The target is a DUF1857 domain-containing protein from Pseudomonadota.

Target sequence: MRFEHLVEVNDPLNPLMEALTLNQIWQGLVLRVLEPTEFVEGLDEGIITAQGDGWVERELRFGKACIQDRVTLEPHSRVTYTTAATGEHAGGSLTMTIETNEANAAFIRFVYDTTLPSADETGDTRYAEIVKSAYREADIDTVRRIREFAATGRLG

Starting minibinder sequence: MKPRSEMTIYENLQVLLDKAKTEEQKRKLIEILRKFATSLLYPKDGPKNGQYVMDHIVDEFDEYLAKQ

A model of the two together, with the target as the first chain:
Amino acid sequence: MRFEHLVEVNDPLNPLMEALTLNQIWQGLVLRVLEPTEFVEGLDEGIITAQGDGWVERELRFGKACIQDRVTLEPHSRVTYTTAATGEHAGGSLTMTIETNEANAAFIRFVYDTTLPSADETGDTRYAEIVKSAYREADIDTVRRIREFAATGRLG
Amino acid sequence: MKPRSEMTIYENLQVLLDKAKTEEQKRKLIEILRKFATSLLYPKDGPKNGQYVMDHIVDEFDEYLAKQ
């Protein structure tokens, strides 16, 4: 199942909301990569196992389960999380892209590519809508956490 | 019905959805799924990691239902 959500970060029509800079939004996405326990509920530990220019590899622990991923970072633009080490047939990814427009609005586009069957494949929209709702709420939480870190001066 | 260990993530989710009878229960299921959404999004090697995460989701929801 492939799907996406567009989540608002800056709304230029809302004077009560302080606008985050591109650098603050970007540093928030970087913080989520490097300190994932600050963002991902249910995650017990995240360890950077390797890194280079524009990428890291991580081990994520959810209780007794360990998940390994590879993250690529395109500065001020995009973070992509993919399953590490299984070859070209690896199933899933999550891409977070910063988008701005001419009206000074800012968004993050969350793109999911998963192995879960689509509603078209099953003929059942009920489960697909619940799953997408859970992911959308996680994406909204990610943006909320970025704003919280910005407000406490953690993002520059 | 297959043993839970032989069910796909999708089949497990269908069972959970059938257990959620009220809107409050559906809301709680979404809340639980939100907490584990990242682990379900990254397809992992072997069914063991996927099953382990799914078992936690099922246990948490079943515990919630038992308190109703």
């Amino acid at each position: 199942m492939r799907f996406e959500h567009l989540v608002e970060v800056n709304d230029p029509l809302n004077p009560l909301m302080e606008a985050l800079t591109l650098n603050q939004i970007w540093q928030g996405l970087v913080l989520r990569v490097l300190e994932p326990t600050e963002f991902v509920e249910g995650l017990d530990e995240g360890i950077i196992t390797a890194q280079g220019d524009g990428w890291v590899e991580r081990e994520l622990r959810f209780g007794k389960a360990c998940i390994q991923d590879r993250v690529t970072l395109e500065p001020h633009s995009r973070v992509t999380y993919t399953t590490a080490a299984t070859g070209e047939h690896a199933g899933g990814s999550l891409t977070m892209t910063i988008e701005t427009n001419e009206a000074n609005a800012a968004f993050i586009r969350f793109v999911y590519d998963t192995t879960l069957p689509s509603a078209d494949e099953t003929g059942d929209t009920r489960y697909a809508e619940i799953v997408k709702s859970a992911y959308r709420e996680a994406d909204i939480d990610t943006v909320r956490r970025i704003r919280e870190f910005a407000a406490t001066g953690r993002l520059g | 019905m297959k043993p839970r260990s032989e069910m796909t993530i999708y089949e497990n989710l269908q069972v959970l959805l059938d257990k959620a009878k009220t809107e409050e229960q559906k809301r709680k299921l979404i809340e639980i799924l939100r907490k584990f959404a990242t682990s379900l999004l990254y397809p992992k090697d072997g069914p063991k990691n996927g099953q382990y995460v799914m078992d936690h989701i099922v246990d948490e929801f079943d515990e919630y239902l038992a308190k109703q």

All structures and effects described here are model-based predictions, and none has been tested by experiment.

## Mutant 1

Once Phe36Tyr/Ser39Ala is introduced into the binder's second helix, binding is expected to increase relative to the starting design. Phe36 only grazes target Gly42, whereas Tyr36 rests against both Gly42 and Phe62. Ala39 keeps the serine's contact with target Phe62, and the binder's Ala37 backbone gains a hydrogen bond to target Tyr135. Closer packing or alanine's helical preference may help, but neither replacement is tested alone. This mutant becomes the working design.

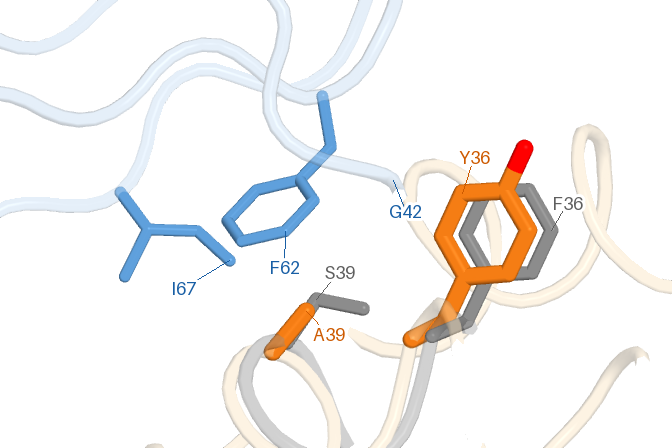
Phe36Tyr/Ser39Ala beside target Gly42, Phe62 and Ile67, with old side chains gray, new ones orange and target residues blue. The close-ups each come from a single predicted structure, whose polar contacts are dashed; the text goes by what most predictions agree on, which may be fewer bonds.

## Mutant 2

Leu40Tyr makes predicted binding essentially no different. In the second helix, the larger ring turns a marginal contact with target Tyr135 into full packing, apparently without net benefit, so Leu40 stays.

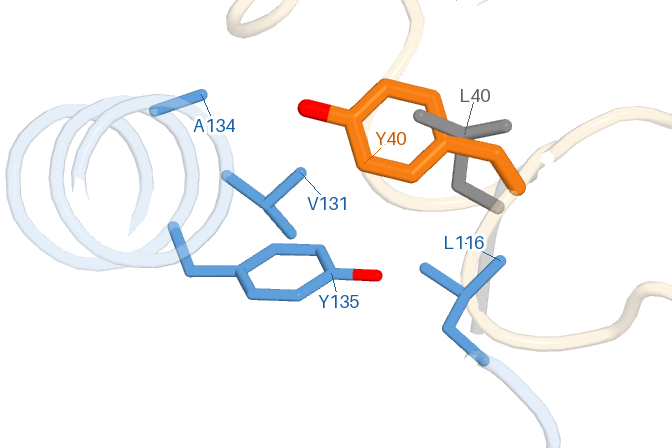
Leu40Tyr near target Leu116, Val131, Ala134 and Tyr135.

## Mutant 3

With Leu17Asp/Arg34Trp, the binder is predicted to hold the target less firmly. Leu17, in the first helix, normally lies against target Tyr127 and Ile130, while Arg34, in the second, forms salt bridges with target Glu41 and Asp141. The mutant cannot be placed reliably. A carboxylate on a hydrophobic patch and the removal of a complementary charge are both plausible causes, and the pair is dropped.

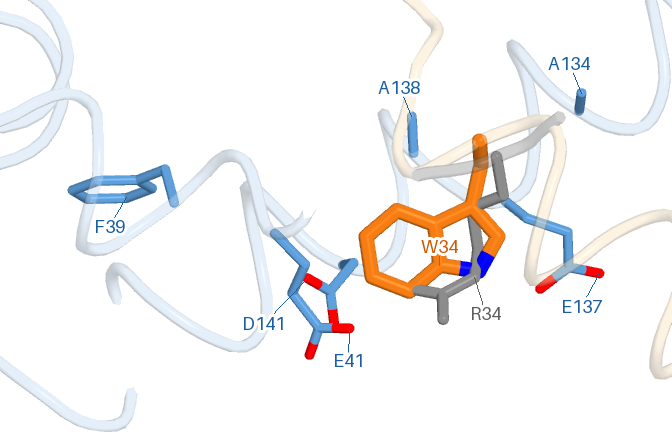
Arg34Trp among target Glu41, Glu137, Ala138 and Asp141.

## Mutant 4

According to the structural model, Tyr36Val leaves binding largely unaffected. Valine still meets target Phe62 but no longer Gly42, and the hydrogen bond from binder Ala37 to target Tyr135 disappears. An aromatic ring thus seems dispensable here, although the working design keeps Tyr36.

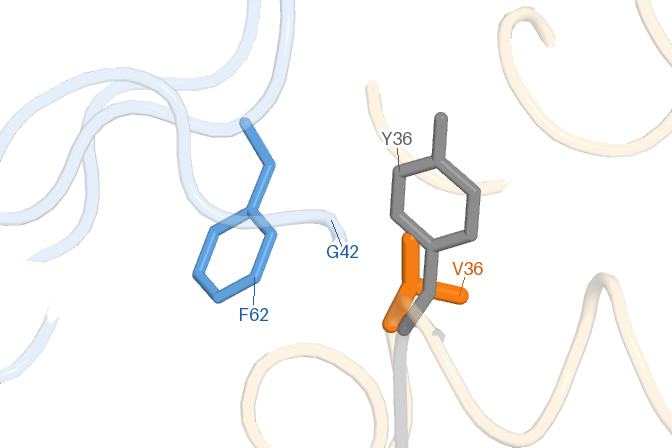
Tyr36Val beside target Gly42 and Phe62.

## Mutant 5

Modeled next is Ala39Ser/His56Arg, which appears to leave binding unchanged. The restored serine still touches target Phe62, though binder Tyr36 ceases to. In the third helix, Arg56 trades histidine's contact with target Gly63 for a salt bridge to target Asp44. These changes may be minor or may cancel, and neither replacement is kept.

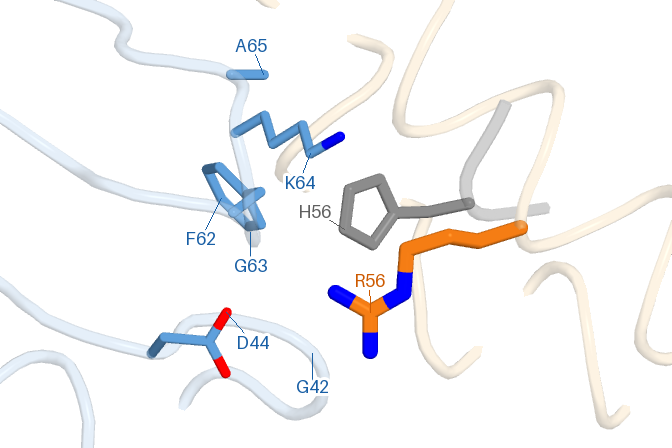
His56Arg near target Asp44, Phe62 and Gly63.

## Mutant 6

Gln14Ile/Asp45Ser is evaluated for its effect on binding, and the prediction is neutral. In the first helix, Gln14 skims target Asp124 and Arg126, whereas isoleucine settles against Tyr127. Binder loop residue 45 exchanges a glancing contact with target His89 for one with Gln68. The added hydrophobic contact brings no evident advantage, and the working design stands.

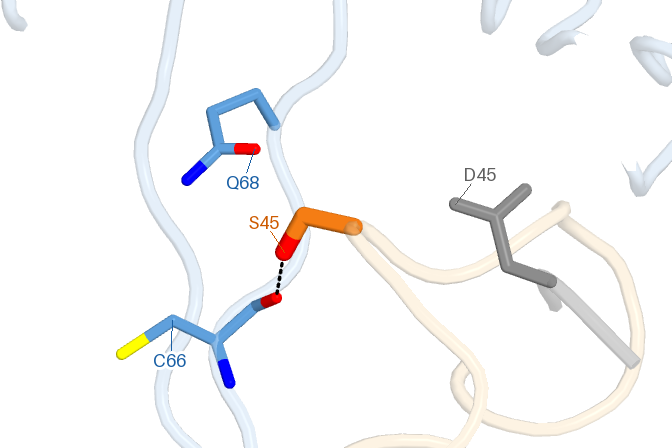
Asp45Ser near target Cys66 and Gln68, with the old binder laid onto the new pose.

## Mutant 7

Once Arg34Met is introduced, binding is expected to stay level with the working design. Methionine gives up the salt bridges to target Glu41 and Asp141 but still lies along Glu137 and Ala138. Elsewhere, binder Tyr10 gains a hydrogen bond to target Asp124. A long, flexible side chain may therefore matter more than charge at this position. Arg34 is retained.

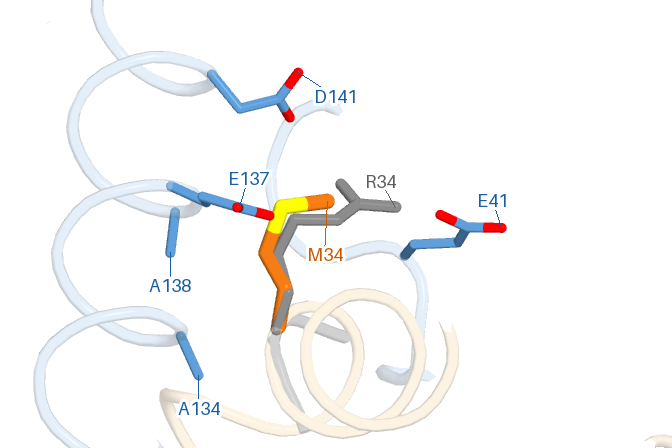
Arg34Met among target Glu41, Glu137, Ala138 and Asp141.

## Mutant 8

Leu33Glu makes predicted binding far weaker. Leu33, in the second helix, only brushes target Ile130 and Ala134, yet the glutamate mutant has no dependable bound arrangement. Burying a charge in these nonpolar surroundings probably disturbs the interface or the binder's own fold, and leucine stays.

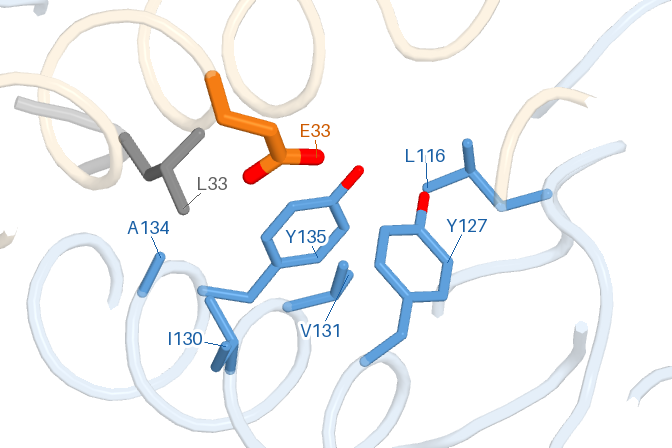
Leu33Glu near target Ile130, Val131, Ala134 and Tyr135.

## Mutant 9

With Pro47Ser, the binder is predicted to hold the target more firmly. The proline, in the loop before the third helix, makes no lasting contact, while serine rests on target Glu88. New hydrogen bonds join the backbones of binder Lys44 and Lys48 to target Glu88, and that of binder Tyr42 to target Ala90, although some second-helix contacts are lost. Removing the rigid proline plausibly lets the loop fit the target. Ser47 is carried forward.

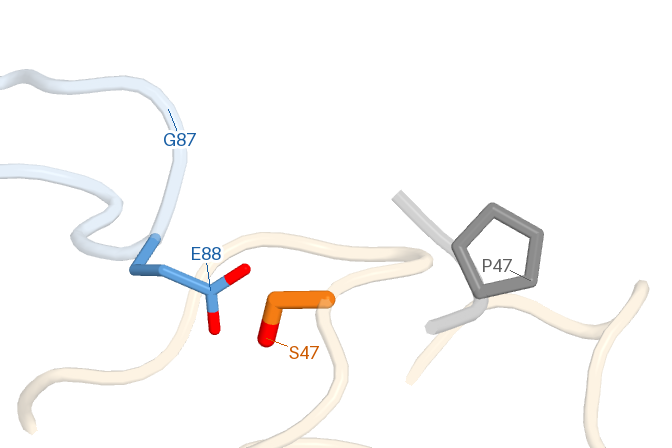
Pro47Ser beside target Gly87 and Glu88, with the old binder laid onto the new pose.

## Mutant 10

According to the structural model, Arg34Tyr decreases binding. Tyrosine preserves packing with target Glu137, Ala138 and Asp141, but offers a hydrogen bond to Asp141 in place of the salt bridges. Since methionine loses those bridges without penalty, the rigid, bulky ring is a likelier cause than lost charge alone. Arginine remains.

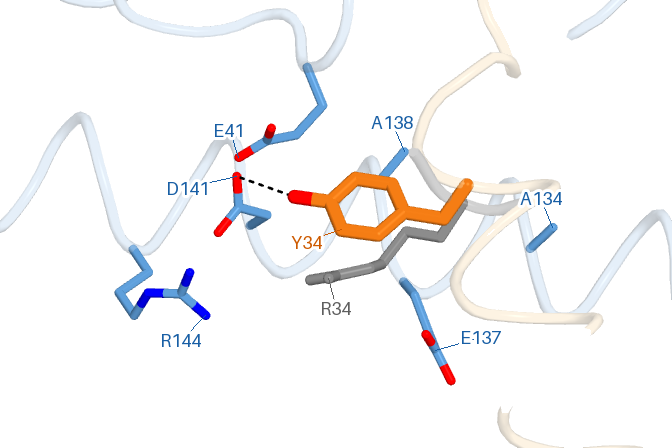
Arg34Tyr among target Glu41, Glu137, Asp141 and Arg144.

## Mutant 11

The replacement modeled here is Pro43Leu, and it appears to enhance binding. Just past the second helix, proline scarcely reaches target Glu88 and Ala90, whereas leucine sits against Ile67 on a target strand. Binder Tyr42 gains contact with target Asp69, and binder Lys44 hydrogen-bonds to the backbone of target Thr86. Hydrophobic pairing and a freer backbone may both contribute. Leu43 joins the working design.

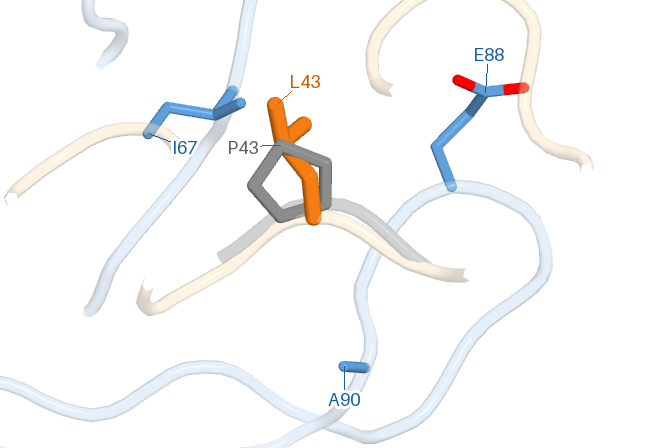
Pro43Leu near target Ile67, Glu88 and Ala90.

## Mutant 12

For Ala37Ile/Lys44Arg, the computed effect on binding is neutral. Ile37, in the second helix, adds target Ala134 to its contacts with Tyr135. In the loop, Arg44 hydrogen-bonds to the target backbone at Gly87 and Glu88 instead of Thr86. Both larger residues seem to fit, but neither is adopted.

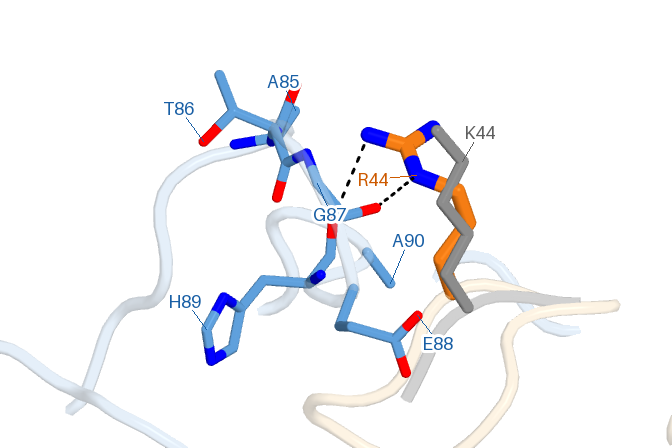
Lys44Arg beside target residues Ala85 to Ala90.

## Mutant 13

Once Leu41Ile/Leu43Lys is introduced, binding is expected to fall far below that of the working design. Near the end of the second helix, residue 41 shifts from target Ser93 toward Tyr112 and Tyr135 while keeping Thr114. Lys43 abandons target Ile67, and binder Tyr42 loses its packing with target Asp69. The lost hydrophobic contact is a plausible cause, though isoleucine's branching may also cost. Both leucines stay.

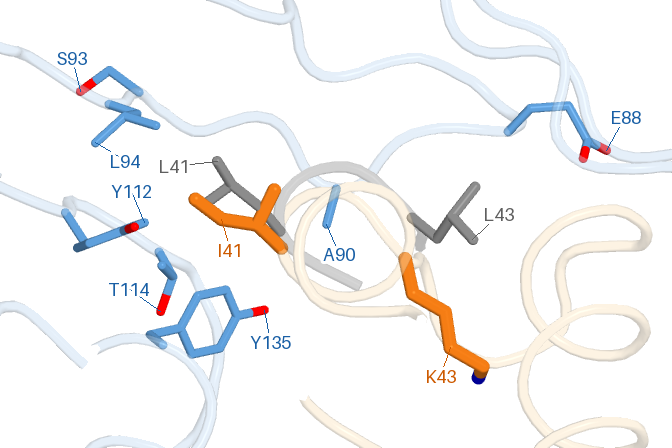
Leu41Ile/Leu43Lys near target Ala90, Ser93, Tyr112, Thr114 and Tyr135.

## Mutant 14

Lys44His makes modeled binding weaker. Both residues lie against target His89 and Ala90, but the hydrogen bond to the target backbone moves from Thr86 to Ala90. Given that arginine is tolerated, this loop position may prefer a long, positive side chain to a shorter, mostly neutral ring. Lys44 is kept.

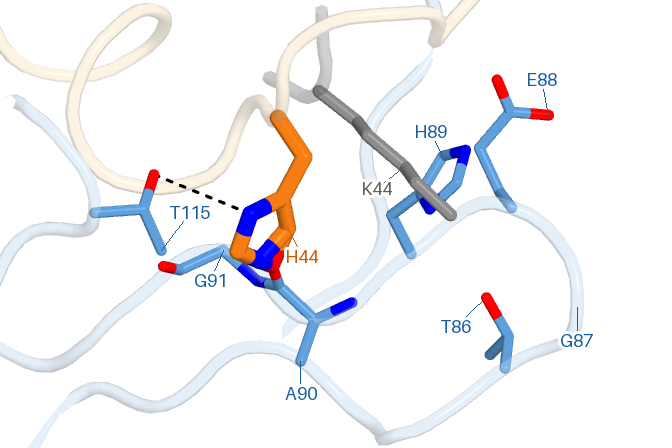
Lys44His beside target Thr86, His89 and Ala90.

## Mutant 15

With Arg27Tyr, the binder is predicted to hold the target about as firmly. Arg27, early in the second helix, forms a salt bridge with target Glu137, while tyrosine finds no stable partner. The bridge seems to add little, as is common for charge pairs exposed to water. The working design is unchanged.

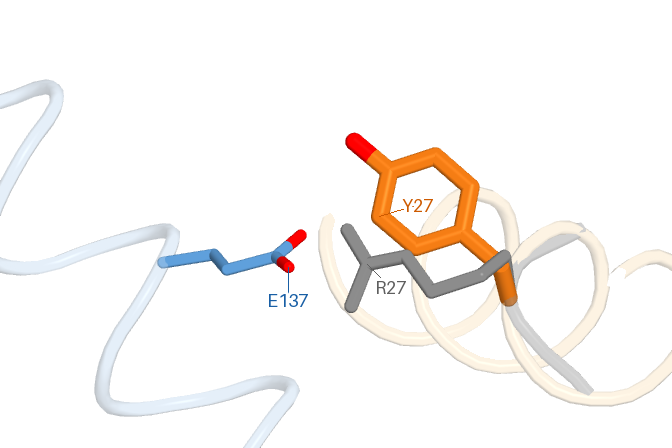
Arg27Tyr near target Glu137.

## Mutant 16

According to the structural model, Tyr10Phe/Leu13His greatly decreases binding. In the first helix, Phe10 still covers target Pro117, Thr122 and Tyr127 but lacks the hydroxyl to bond with Asp124. His13 puts a polar ring where leucine meets target Tyr127. Binder Ile9 also loses target Leu116, and binder Lys44 its bond to target Thr86. Either replacement could be responsible, and both are discarded.

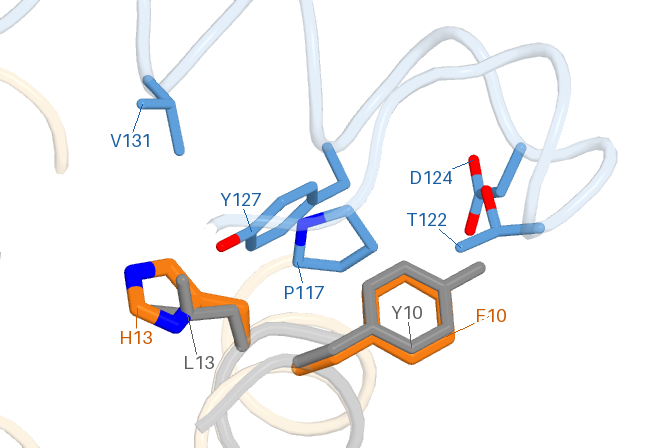
Tyr10Phe/Leu13His near target Pro117, Thr122, Asp124 and Tyr127.

## Mutant 17

Modeled in this case is Leu13Ile/His56Leu, which appears to enhance binding. Ile13 maintains the contact with target Tyr127, and Leu56 reaches target Phe62, whereas His56 by now has no steady partner. Binder Leu29 and Leu33 close onto target Ile130, though binder Tyr52 loses its hydrogen bond to target Lys64. Better hydrophobic coverage may explain the gain, which cannot be assigned to either replacement. Both are carried forward.

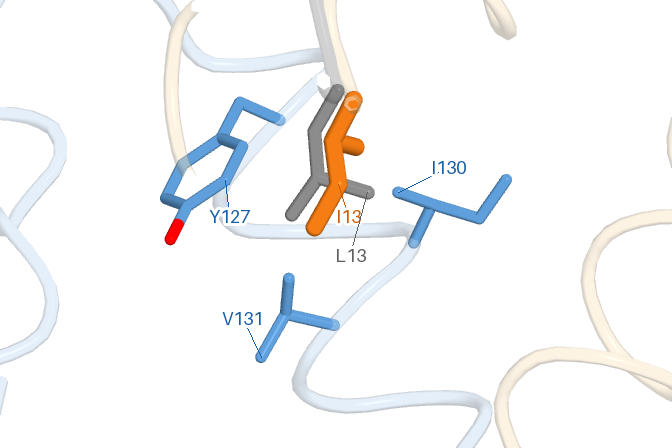
Leu13Ile beside target Tyr127, Ile130 and Val131.

## Mutant 18

Asp18Gln is evaluated for its effect on binding, and the prediction is neutral. This first-helix position loses its salt bridge with target Arg126 and forms nothing lasting instead. Binder Tyr36 and Leu56 also part from target Phe62, perhaps offset by new packing at target Ala134 and Gly92. The bridge appears dispensable, but Asp18 stays.

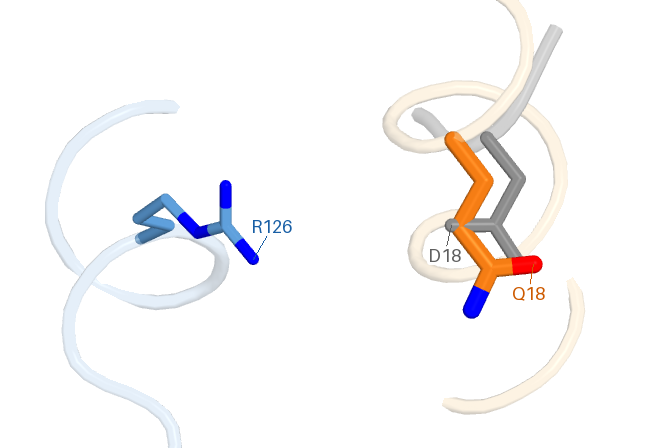
Asp18Gln near target Arg126.

## Mutant 19

Once Asn49Ser/Tyr52Glu is introduced into the third helix, binding is expected to stay level. Ser49 keeps the hydrogen bonds to target Glu88 but loses Ala65 and Cys66. Glu52 lies along target Lys64 and Ala65, as tyrosine does, and adds a bond to the Ala65 backbone. Gains and losses may balance, and the pair is not adopted.

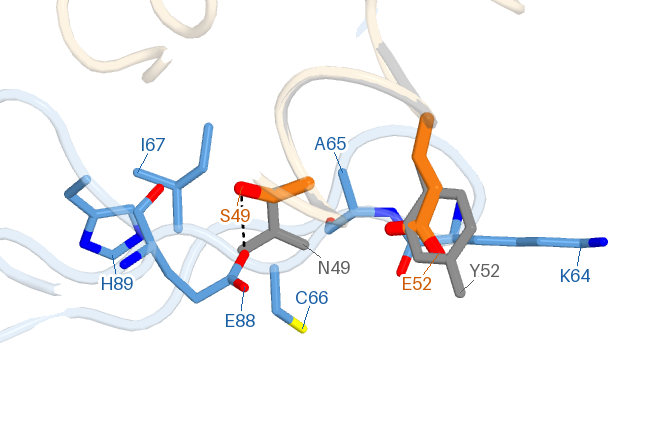
Asn49Ser/Tyr52Glu near target Lys64, Ala65, Cys66 and Glu88.

## The resulting design and the target's preferences

The best design overall is mutant 17, which carries Leu13Ile/Phe36Tyr/Ser39Ala/Pro43Leu/Pro47Ser/His56Leu. Its interface is modeled with confidence, and it is predicted to bind far better than the starting design.

Final sequence: MKPRSEMTIYENIQVLLDKAKTEEQKRKLIEILRKYATALLYLKDGSKNGQYVMDLIVDEFDEYLAKQ

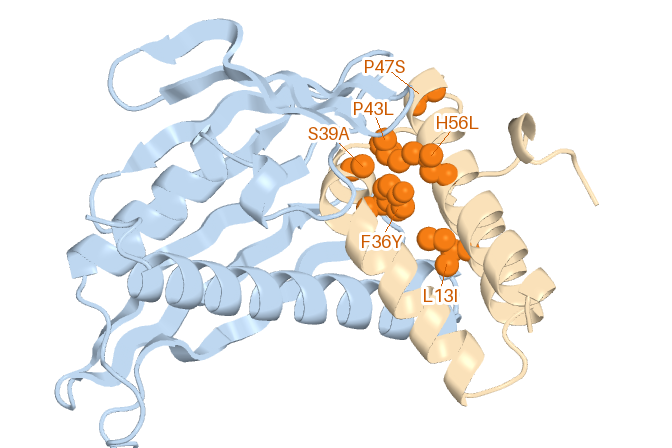
The final complex, with the target pale blue, the binder pale orange and side chains that differ from the start as orange spheres.

The predictions favor nonpolar side chains at binder positions 13, 17 and 33, facing target Tyr127 and Ile130, with tyrosine at position 10 bonded to target Asp124. Of these, only position 33 is tested alone. Position 34 suits a long, flexible residue such as arginine or methionine, and leucine remains the safer choice at 41. Positions 36, 39 and 56 surround target Phe62 and tolerate some variation.

The most clearly attributable predicted gains lie in the binder's loop, where leucine at 43 meets target Ile67 and serine at 47 meets target Glu88. Between them, position 44 favors lysine or arginine. The models argue against proline at 43 or 47, histidine at 44, aromatic rings at 34, and charged or polar residues on the hydrophobic contacts, whereas the salt bridges from positions 18, 27 and 34 can each be given up at little predicted cost.